Reading a nanobody interface on sarcosine oxidase, one edit at a time

The surface of the target that the binder covers is a shallow, mixed patch. Glycine-rich strands and loops leave backbone exposed, a pair of neighbouring aspartates gives one side a negative charge, arginines sit close by, and a leucine and an isoleucine offer a little grease. The target is sarcosine oxidase from an Alphaproteobacteria bacterium, possibly just one domain of it. The binder is a nanobody, which reaches this patch mainly through its CDR2 and CDR3 loops. Every structure and outcome below is computed from predicted interfaces; nothing has been measured.

Target sequence: MSLNPIDRRARSFLYRELMAAGASFAEINGQACAMRFGSDSLAELARARAMAICDLSPLRRTGYKGWATAEWLAAQGCRIEDAPNRVYGQDDGARIARLSRGEFVVLSDLAQSTTLPDRLDGAWSIASANGCFRVPRTDSSAWVVITGEHAASMFAKVCGVDLRPHTFVNHSIAQTSLARMNAIICRSDIGGTLAFDVVFDLASSVYLWGAFLDAMQEFGGKPVGLEAIRTLAGV
Starting binder sequence: EVQLVESGGGLVQAGGSLGLSCSASGLIFSRNAMGWYRQAPGKQREFVARITTRGRTEYADTVKGRFTISRDNAKNTVYLQMNSLKPEDTAVYYCSSGYGYGPQYWGQGTLVTVSS

Residues are numbered sequentially along each chain. Each step edits the parent sequence, meaning the best design so far, which at first is the starting binder.

Problem. What happens to predicted affinity for the target when R54V and P103H are introduced together? In CDR2, R54 packs on the target's G234 and V235 and its side chain hydrogen-bonds to the backbone of V235. In CDR3, the backbone of P103 hydrogen-bonds to the target's H171.

Solution. Affinity is predicted to fall, by a large margin, so the parent sequence stands. The model finds no reliable placement for either new residue. Valine cannot make the arginine's side-chain hydrogen bond, which may be part of the cost, but the two edits are not separated.

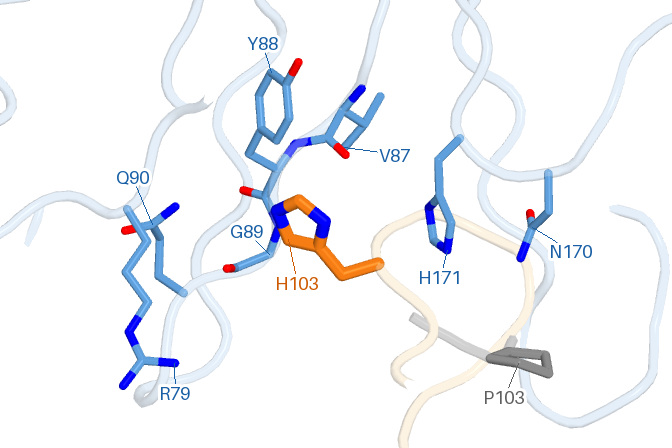
Edit P103H in orange over the old gray side chain, laid onto the earlier pose, with target residues including H171 and G89 in blue. Only one of the repeated predictions is pictured each time, with dashes for its possible hydrogen bonds; the text follows the consensus of the predictions, so the two can differ.

Problem. I would be grateful to learn whether the variant with A33V and Y101H is expected to keep, gain or lose binding. A33, in CDR1, has no steady contact with the target. Y101, in CDR3, packs on the target's R95, L110 and I190.

Solution. It is likely to gain binding, and the predicted gain is large; both edits carry forward. V33 now packs on the target's G234, and H101 packs on R95, L110 and S188. Nearby, T53 pairs backbone to backbone with G234, while G26, I28 and R50 lose contacts. Valine's extra nonpolar bulk plausibly helps, though the edits share the credit.

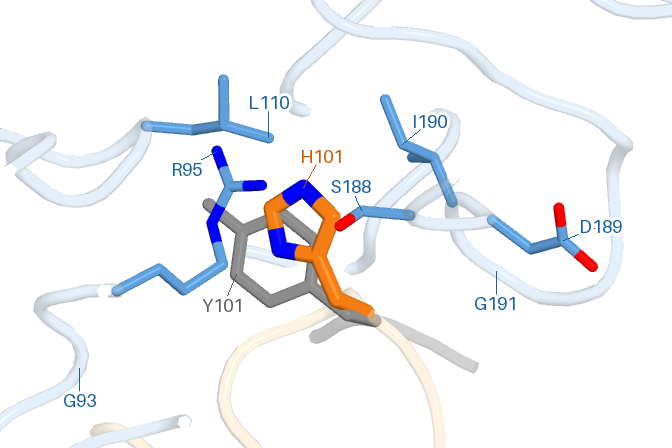
Edit Y101H beside the target's R95, L110, S188 and I190.

Problem. Predict the direction in which N32Y with G102D shifts affinity for the target. N32, in CDR1, has no steady contact; G102, in CDR3, only grazes the target's D189.

Solution. Downward; affinity likely drops a great deal, and the parent sequence is kept. Neither new residue has a trustworthy position in the model. Putting an acid next to D189 invites repulsion, which may contribute, but the pair cannot be untangled here.

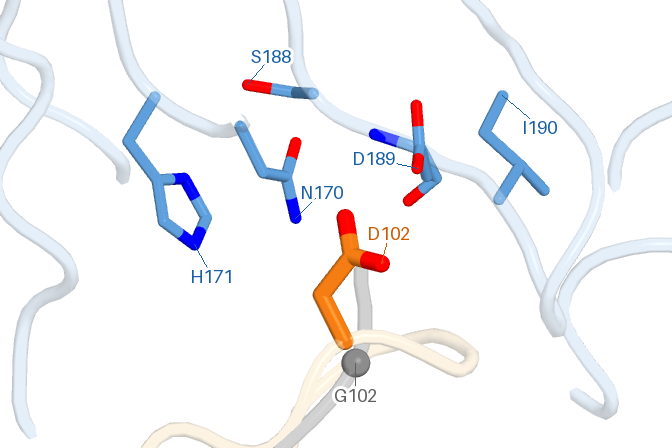
Edit G102D laid onto the earlier pose, near the target's S188, D189 and I190.

Problem. Give a verdict on Y99K with G102D: tighter, looser, or same predicted binding? Y99, in CDR3, packs on the target's D91, D92 and G93, and its side chain hydrogen-bonds to the backbone of D91. G102 again sits lightly against D189.

Solution. Looser, and by a wide margin in the prediction; the parent sequence is unchanged. The modelled contacts of K99 and D102 are too uncertain to read. A lysine ought to suit two aspartates, so charge at position 99 alone does not explain the result.

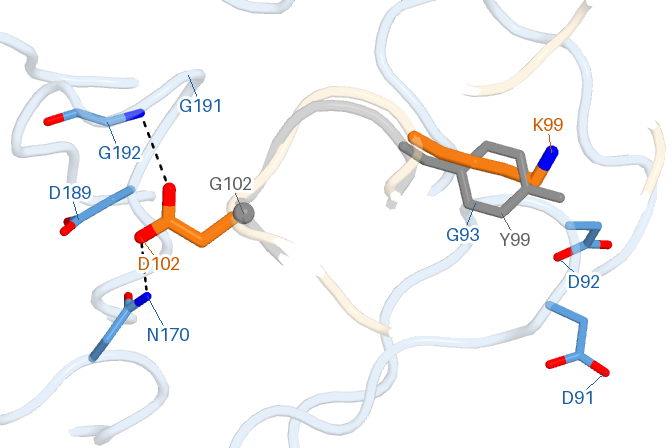
Edits Y99K and G102D with the target's D91, D92, D189 and G191.

Problem. My supervisor asked me to check this, so I would be grateful for your help: is the version with Y99L and H101Y predicted to be a better binder than the parent sequence? Y99 has the aspartate contacts just described, and H101 packs on the target's R95, L110 and S188. The second edit restores the starting tyrosine.

Solution. No, it is predicted to be a poorer binder, and neither edit is kept. Y101 gains a hydrogen bond to R95 and packing on I190, and E58 forms a salt bridge with R49. L99, however, keeps only D92 and G93. Leucine has no polar group to replace the tyrosine's hydrogen bond, a plausible part of the loss.

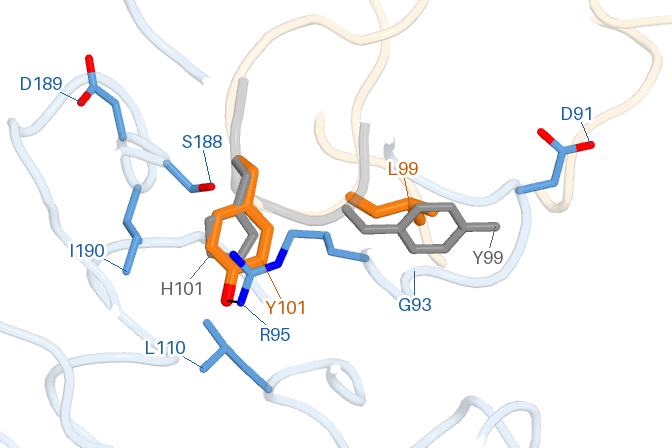
Edits Y99L and H101Y near the target's D91, G93, R95 and L110.

Problem. What happens to predicted affinity when N32Y is introduced alone? N32 still has no steady contact with the target.

Solution. Affinity is expected to fall, plainly though not drastically, and N32 stays. Y32 does gain a side-chain hydrogen bond to the backbone of the target's D91, and R50 gains one to the backbone of G191. The contacts therefore do not explain the decline; a new hydrogen bond is no guarantee of a better prediction.

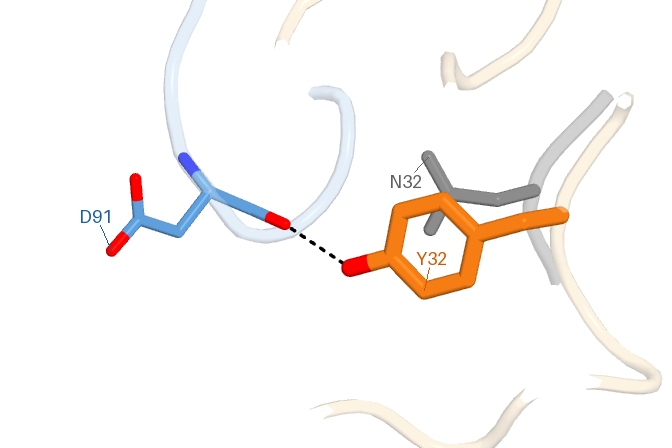
Edit N32Y beside the target's D91.

Problem. I would be grateful to learn whether the variant with R56Y and E58T is expected to keep, gain or lose binding. Both positions are in CDR2. The side chain of R56 hydrogen-bonds to the backbone of the target's T231, while E58 has no steady contact in this parent.

Solution. It is likely to lose binding, heavily, so both residues remain. No dependable contacts can be assigned to Y56 or T58. The edits remove a positive and a negative charge together; losing the arginine's hydrogen bond is a possible cause, but neither edit can be blamed separately.

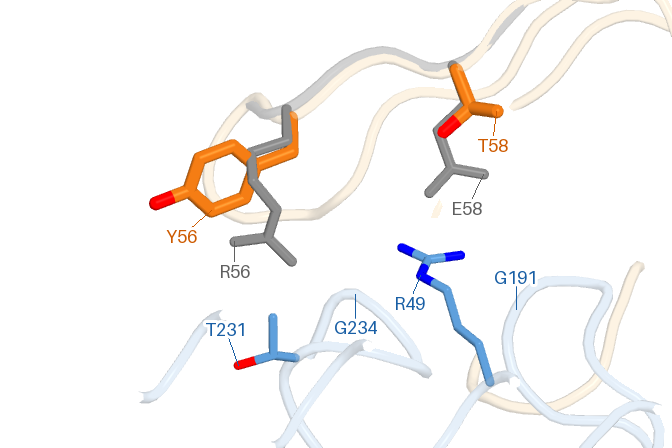
Edits R56Y and E58T laid onto the earlier pose, with the target's R49, T231 and G234.

Problem. Predict the direction in which T52H with Q104T shifts affinity. T52, in CDR2, packs on the target's G234. Q104, in CDR3, packs on G89 and its side chain hydrogen-bonds to the backbone of Q90.

Solution. Downward; affinity likely drops sharply, and the parent sequence holds. H52 still packs on G234 and T104 still packs on G89, but the hydrogen bond to Q90 is gone. R31, V33 and T53 also lose packing on the target. Threonine is shorter than glutamine, which may account for the missing bond, though the histidine may matter too.

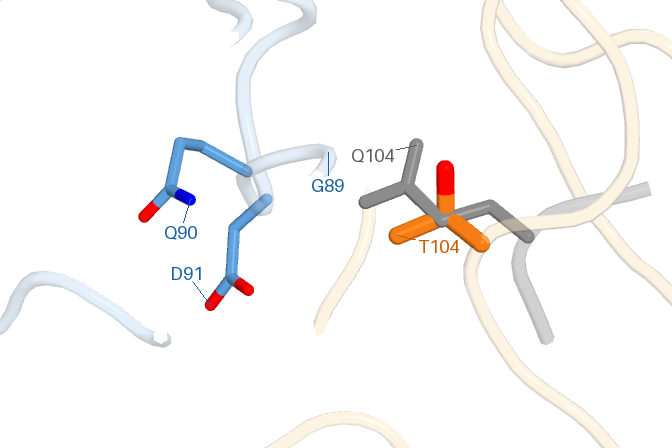
Edit Q104T near the target's G89, Q90 and D91.

Problem. Give a verdict on Y99K with Y105R: tighter, looser, or same predicted binding? Y99 packs on the target's D91, D92 and G93 and hydrogen-bonds to the D91 backbone. Y105, also in CDR3, hydrogen-bonds to D91.

Solution. Tighter, by a plain margin in the prediction, and both edits join the parent sequence. K99 packs on D92 and G93 and hydrogen-bonds to S113. R105 forms a salt bridge with D91, despite sitting close to the target's R79. Positive side chains plausibly suit this acidic edge, but the benefit belongs to the pair.

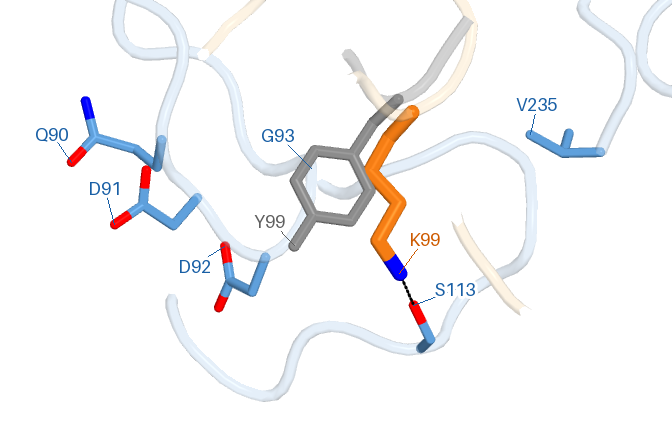
Edit Y99K with the target's D91, D92, G93 and S113.

Problem. My supervisor asked me to check this too, and I would welcome your help: is the R105K version predicted to be a better binder than the parent sequence? R105 packs on the target's D91 and forms a salt bridge with it, with R79 close by.

Solution. No, it is predicted to be a poorer binder, so R105 stays. K105 keeps the salt bridge and the nearby like charge but loses the packing on D91. Since the charge is unchanged, the arginine's larger head group is the likelier source of its advantage.

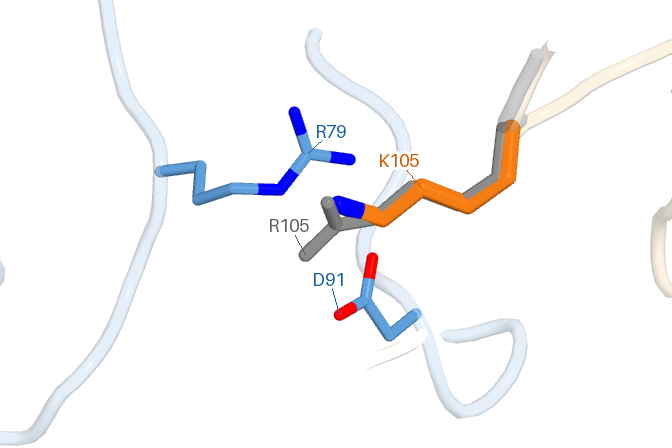
Edit R105K between the target's R79 and D91.

Problem. What happens to predicted affinity when H101D is introduced? H101 packs on the target's R95, L110, S188 and I190.

Solution. Affinity is predicted to fall steeply, and H101 is retained. The model gives D101 no placement worth interpreting. An acid might have suited R95, so the likelier cost is the loss of a ring that packs against L110 and I190.

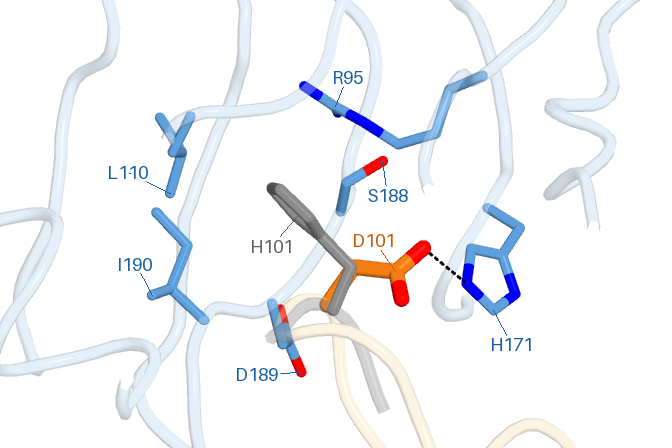
Edit H101D near the target's R95, L110, D189 and I190.

Problem. I would be grateful to learn whether the variant with G100R and R105K is expected to keep, gain or lose binding. G100, in CDR3, pairs backbone to backbone with the target's G191. R105 has its salt bridge and packing on D91.

Solution. It is likely to lose binding, by a large margin, and neither edit is adopted. The pose is too uncertain to list new contacts. R105K alone costs less than this, so G100R probably adds harm of its own, perhaps because a bulky side chain crowds a spot where glycine fits closely.

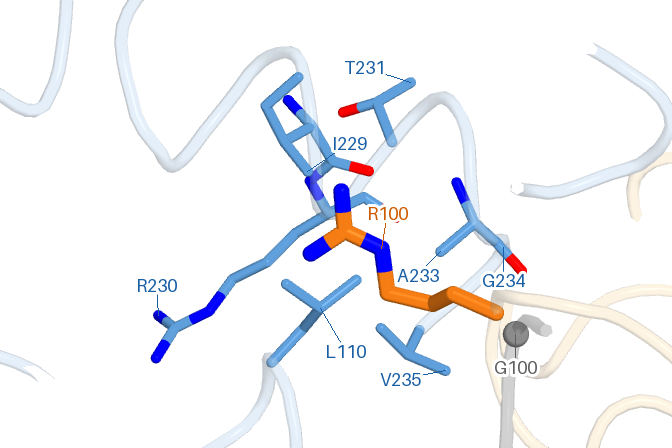
Edit G100R laid onto the earlier pose, with the target's L110, T231, G234 and V235.

Problem. Predict the direction in which R31K with T53Q shifts affinity. R31, in CDR1, barely reaches the target's S113. T53, in CDR2, pairs backbone to backbone with G234, adds a side-chain hydrogen bond to that residue's backbone, and packs on V235.

Solution. Downward; affinity likely drops, though not drastically, and the parent sequence remains. K31 has no steady contact. Q53 keeps the backbone pairing and the V235 packing but not the side-chain hydrogen bond, and V2 loses its packing on D91. That missing bond is a plausible cause, with the R31K contribution unresolved.

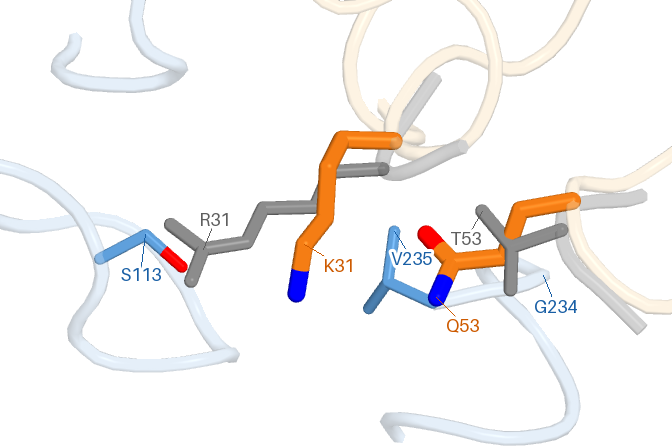
Edits R31K and T53Q near the target's S113, G234 and V235.

Problem. Give a verdict on G102D, now tried alone on a parent that carries K99 and R105: tighter, looser, or same predicted binding? G102 makes only light contact with the target's D189.

Solution. Tighter, plainly so in the prediction, and D102 is carried forward. It pairs backbone to backbone with D189, packs on it, and hydrogen-bonds through its side chain to the backbone of G192. Q104 also gains side-chain hydrogen bonds to the backbones of V87 and G89. The polar contacts presumably outweigh the like charge of D189.

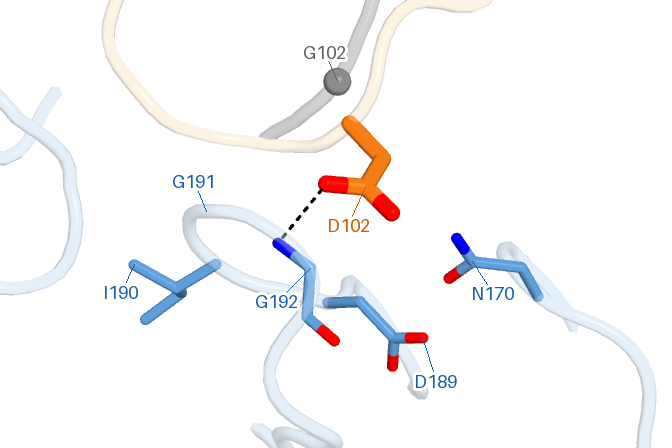
Edit G102D with the target's D189, I190, G191 and G192.

Problem. Once more I am asked to check, and would be glad of your help: is the version with N32Y and R54G predicted to be a better binder than the parent sequence? In this parent, neither N32 nor R54 has a steady contact with the target.

Solution. No, it is predicted to be a much poorer binder, and both original residues stay. The model settles on no clear position for Y32 or G54. The parent's contacts do not explain so large a drop; N32Y is also unfavourable alone, while R54G is untested by itself.

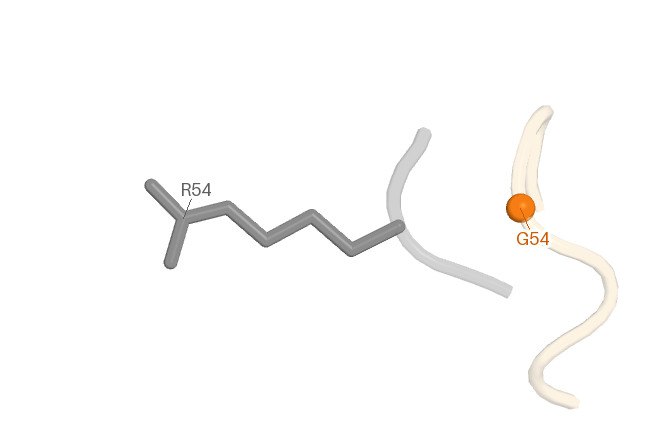
Edit R54G, with no target residue close enough to be drawn.

Problem. What happens to predicted affinity when R50N and Q104S are introduced? R50, in CDR2, packs on the target's G191 and hydrogen-bonds to its backbone. Q104 packs on H171 and its side chain hydrogen-bonds to the backbones of V87 and G89.

Solution. Affinity is predicted to fall far, and the parent sequence is kept. The whole pose shifts. N50 now only brushes G191, while S104 packs on Q90 and hydrogen-bonds to D91. Framework residues Q44 and F47 gain contacts as V2 and V33 lose theirs. Both new side chains are shorter, which may be why the old anchors are lost, but the edits are not separated.

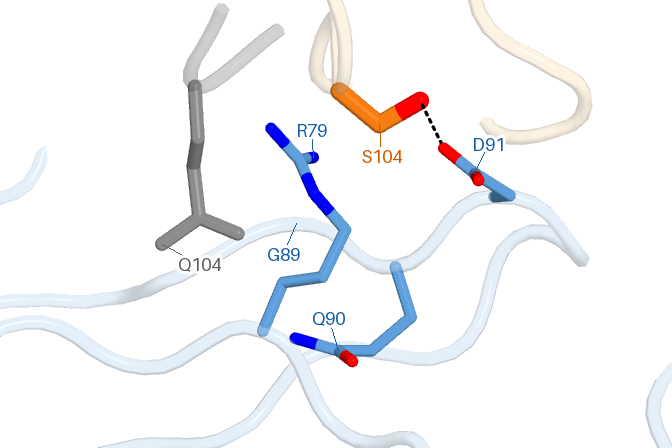
Edit Q104S, with the old binder laid onto the new pose, near the target's R79, G89, Q90 and D91.

The best design overall is therefore the parent sequence that carries A33V, Y99K, Y101H, G102D and Y105R. It is predicted to bind far better than the starting binder.

Final binder sequence: EVQLVESGGGLVQAGGSLGLSCSASGLIFSRNVMGWYRQAPGKQREFVARITTRGRTEYADTVKGRFTISRDNAKNTVYLQMNSLKPEDTAVYYCSSGKGHDPQRWGQGTLVTVSS

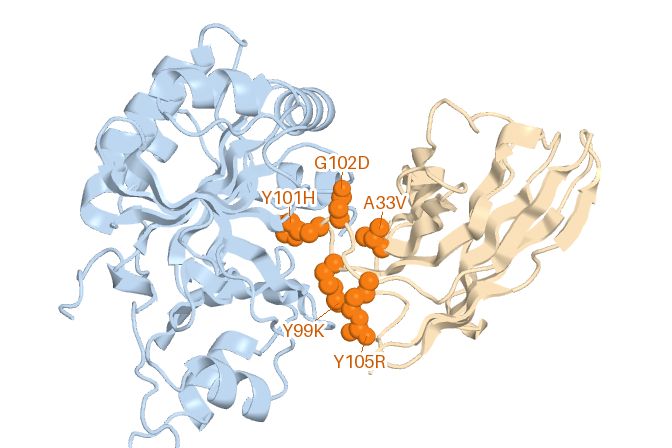
The whole final complex, target pale blue and binder pale orange, with the side chains that differ from the start as orange spheres.

What does this target want from a binder? The predictions favor a CDR3 matched to it residue by residue. Beside the target's D91 and D92, they favor positive side chains, K99 and R105 together, with arginine preferred to lysine at 105. At 101, a ring that packs near R95, L110 and I190 is favored, and aspartate is not. G100 is best left small, where its backbone meets G191. D102 helps once K99 and R105 are both present; it fares badly in the two earlier combinations, so its value seems to depend on its surroundings. At 104, a glutamine long and polar enough to reach exposed backbone looks preferable to threonine or serine, though both were tried alongside other edits.

CDR2 mostly holds on to the target's backbone: R50 at G191, T53 at G234 and R56 at T231, with E58 pairing with R49. Edits that shorten or neutralize these side chains do poorly, always in pairs, so their separate costs are unknown. In CDR1, a small nonpolar V33 against G234 looks favorable, while tyrosine at 32 is best avoided, even though it gains a hydrogen bond. Above all, the predictions favor keeping established contacts over adding isolated new ones.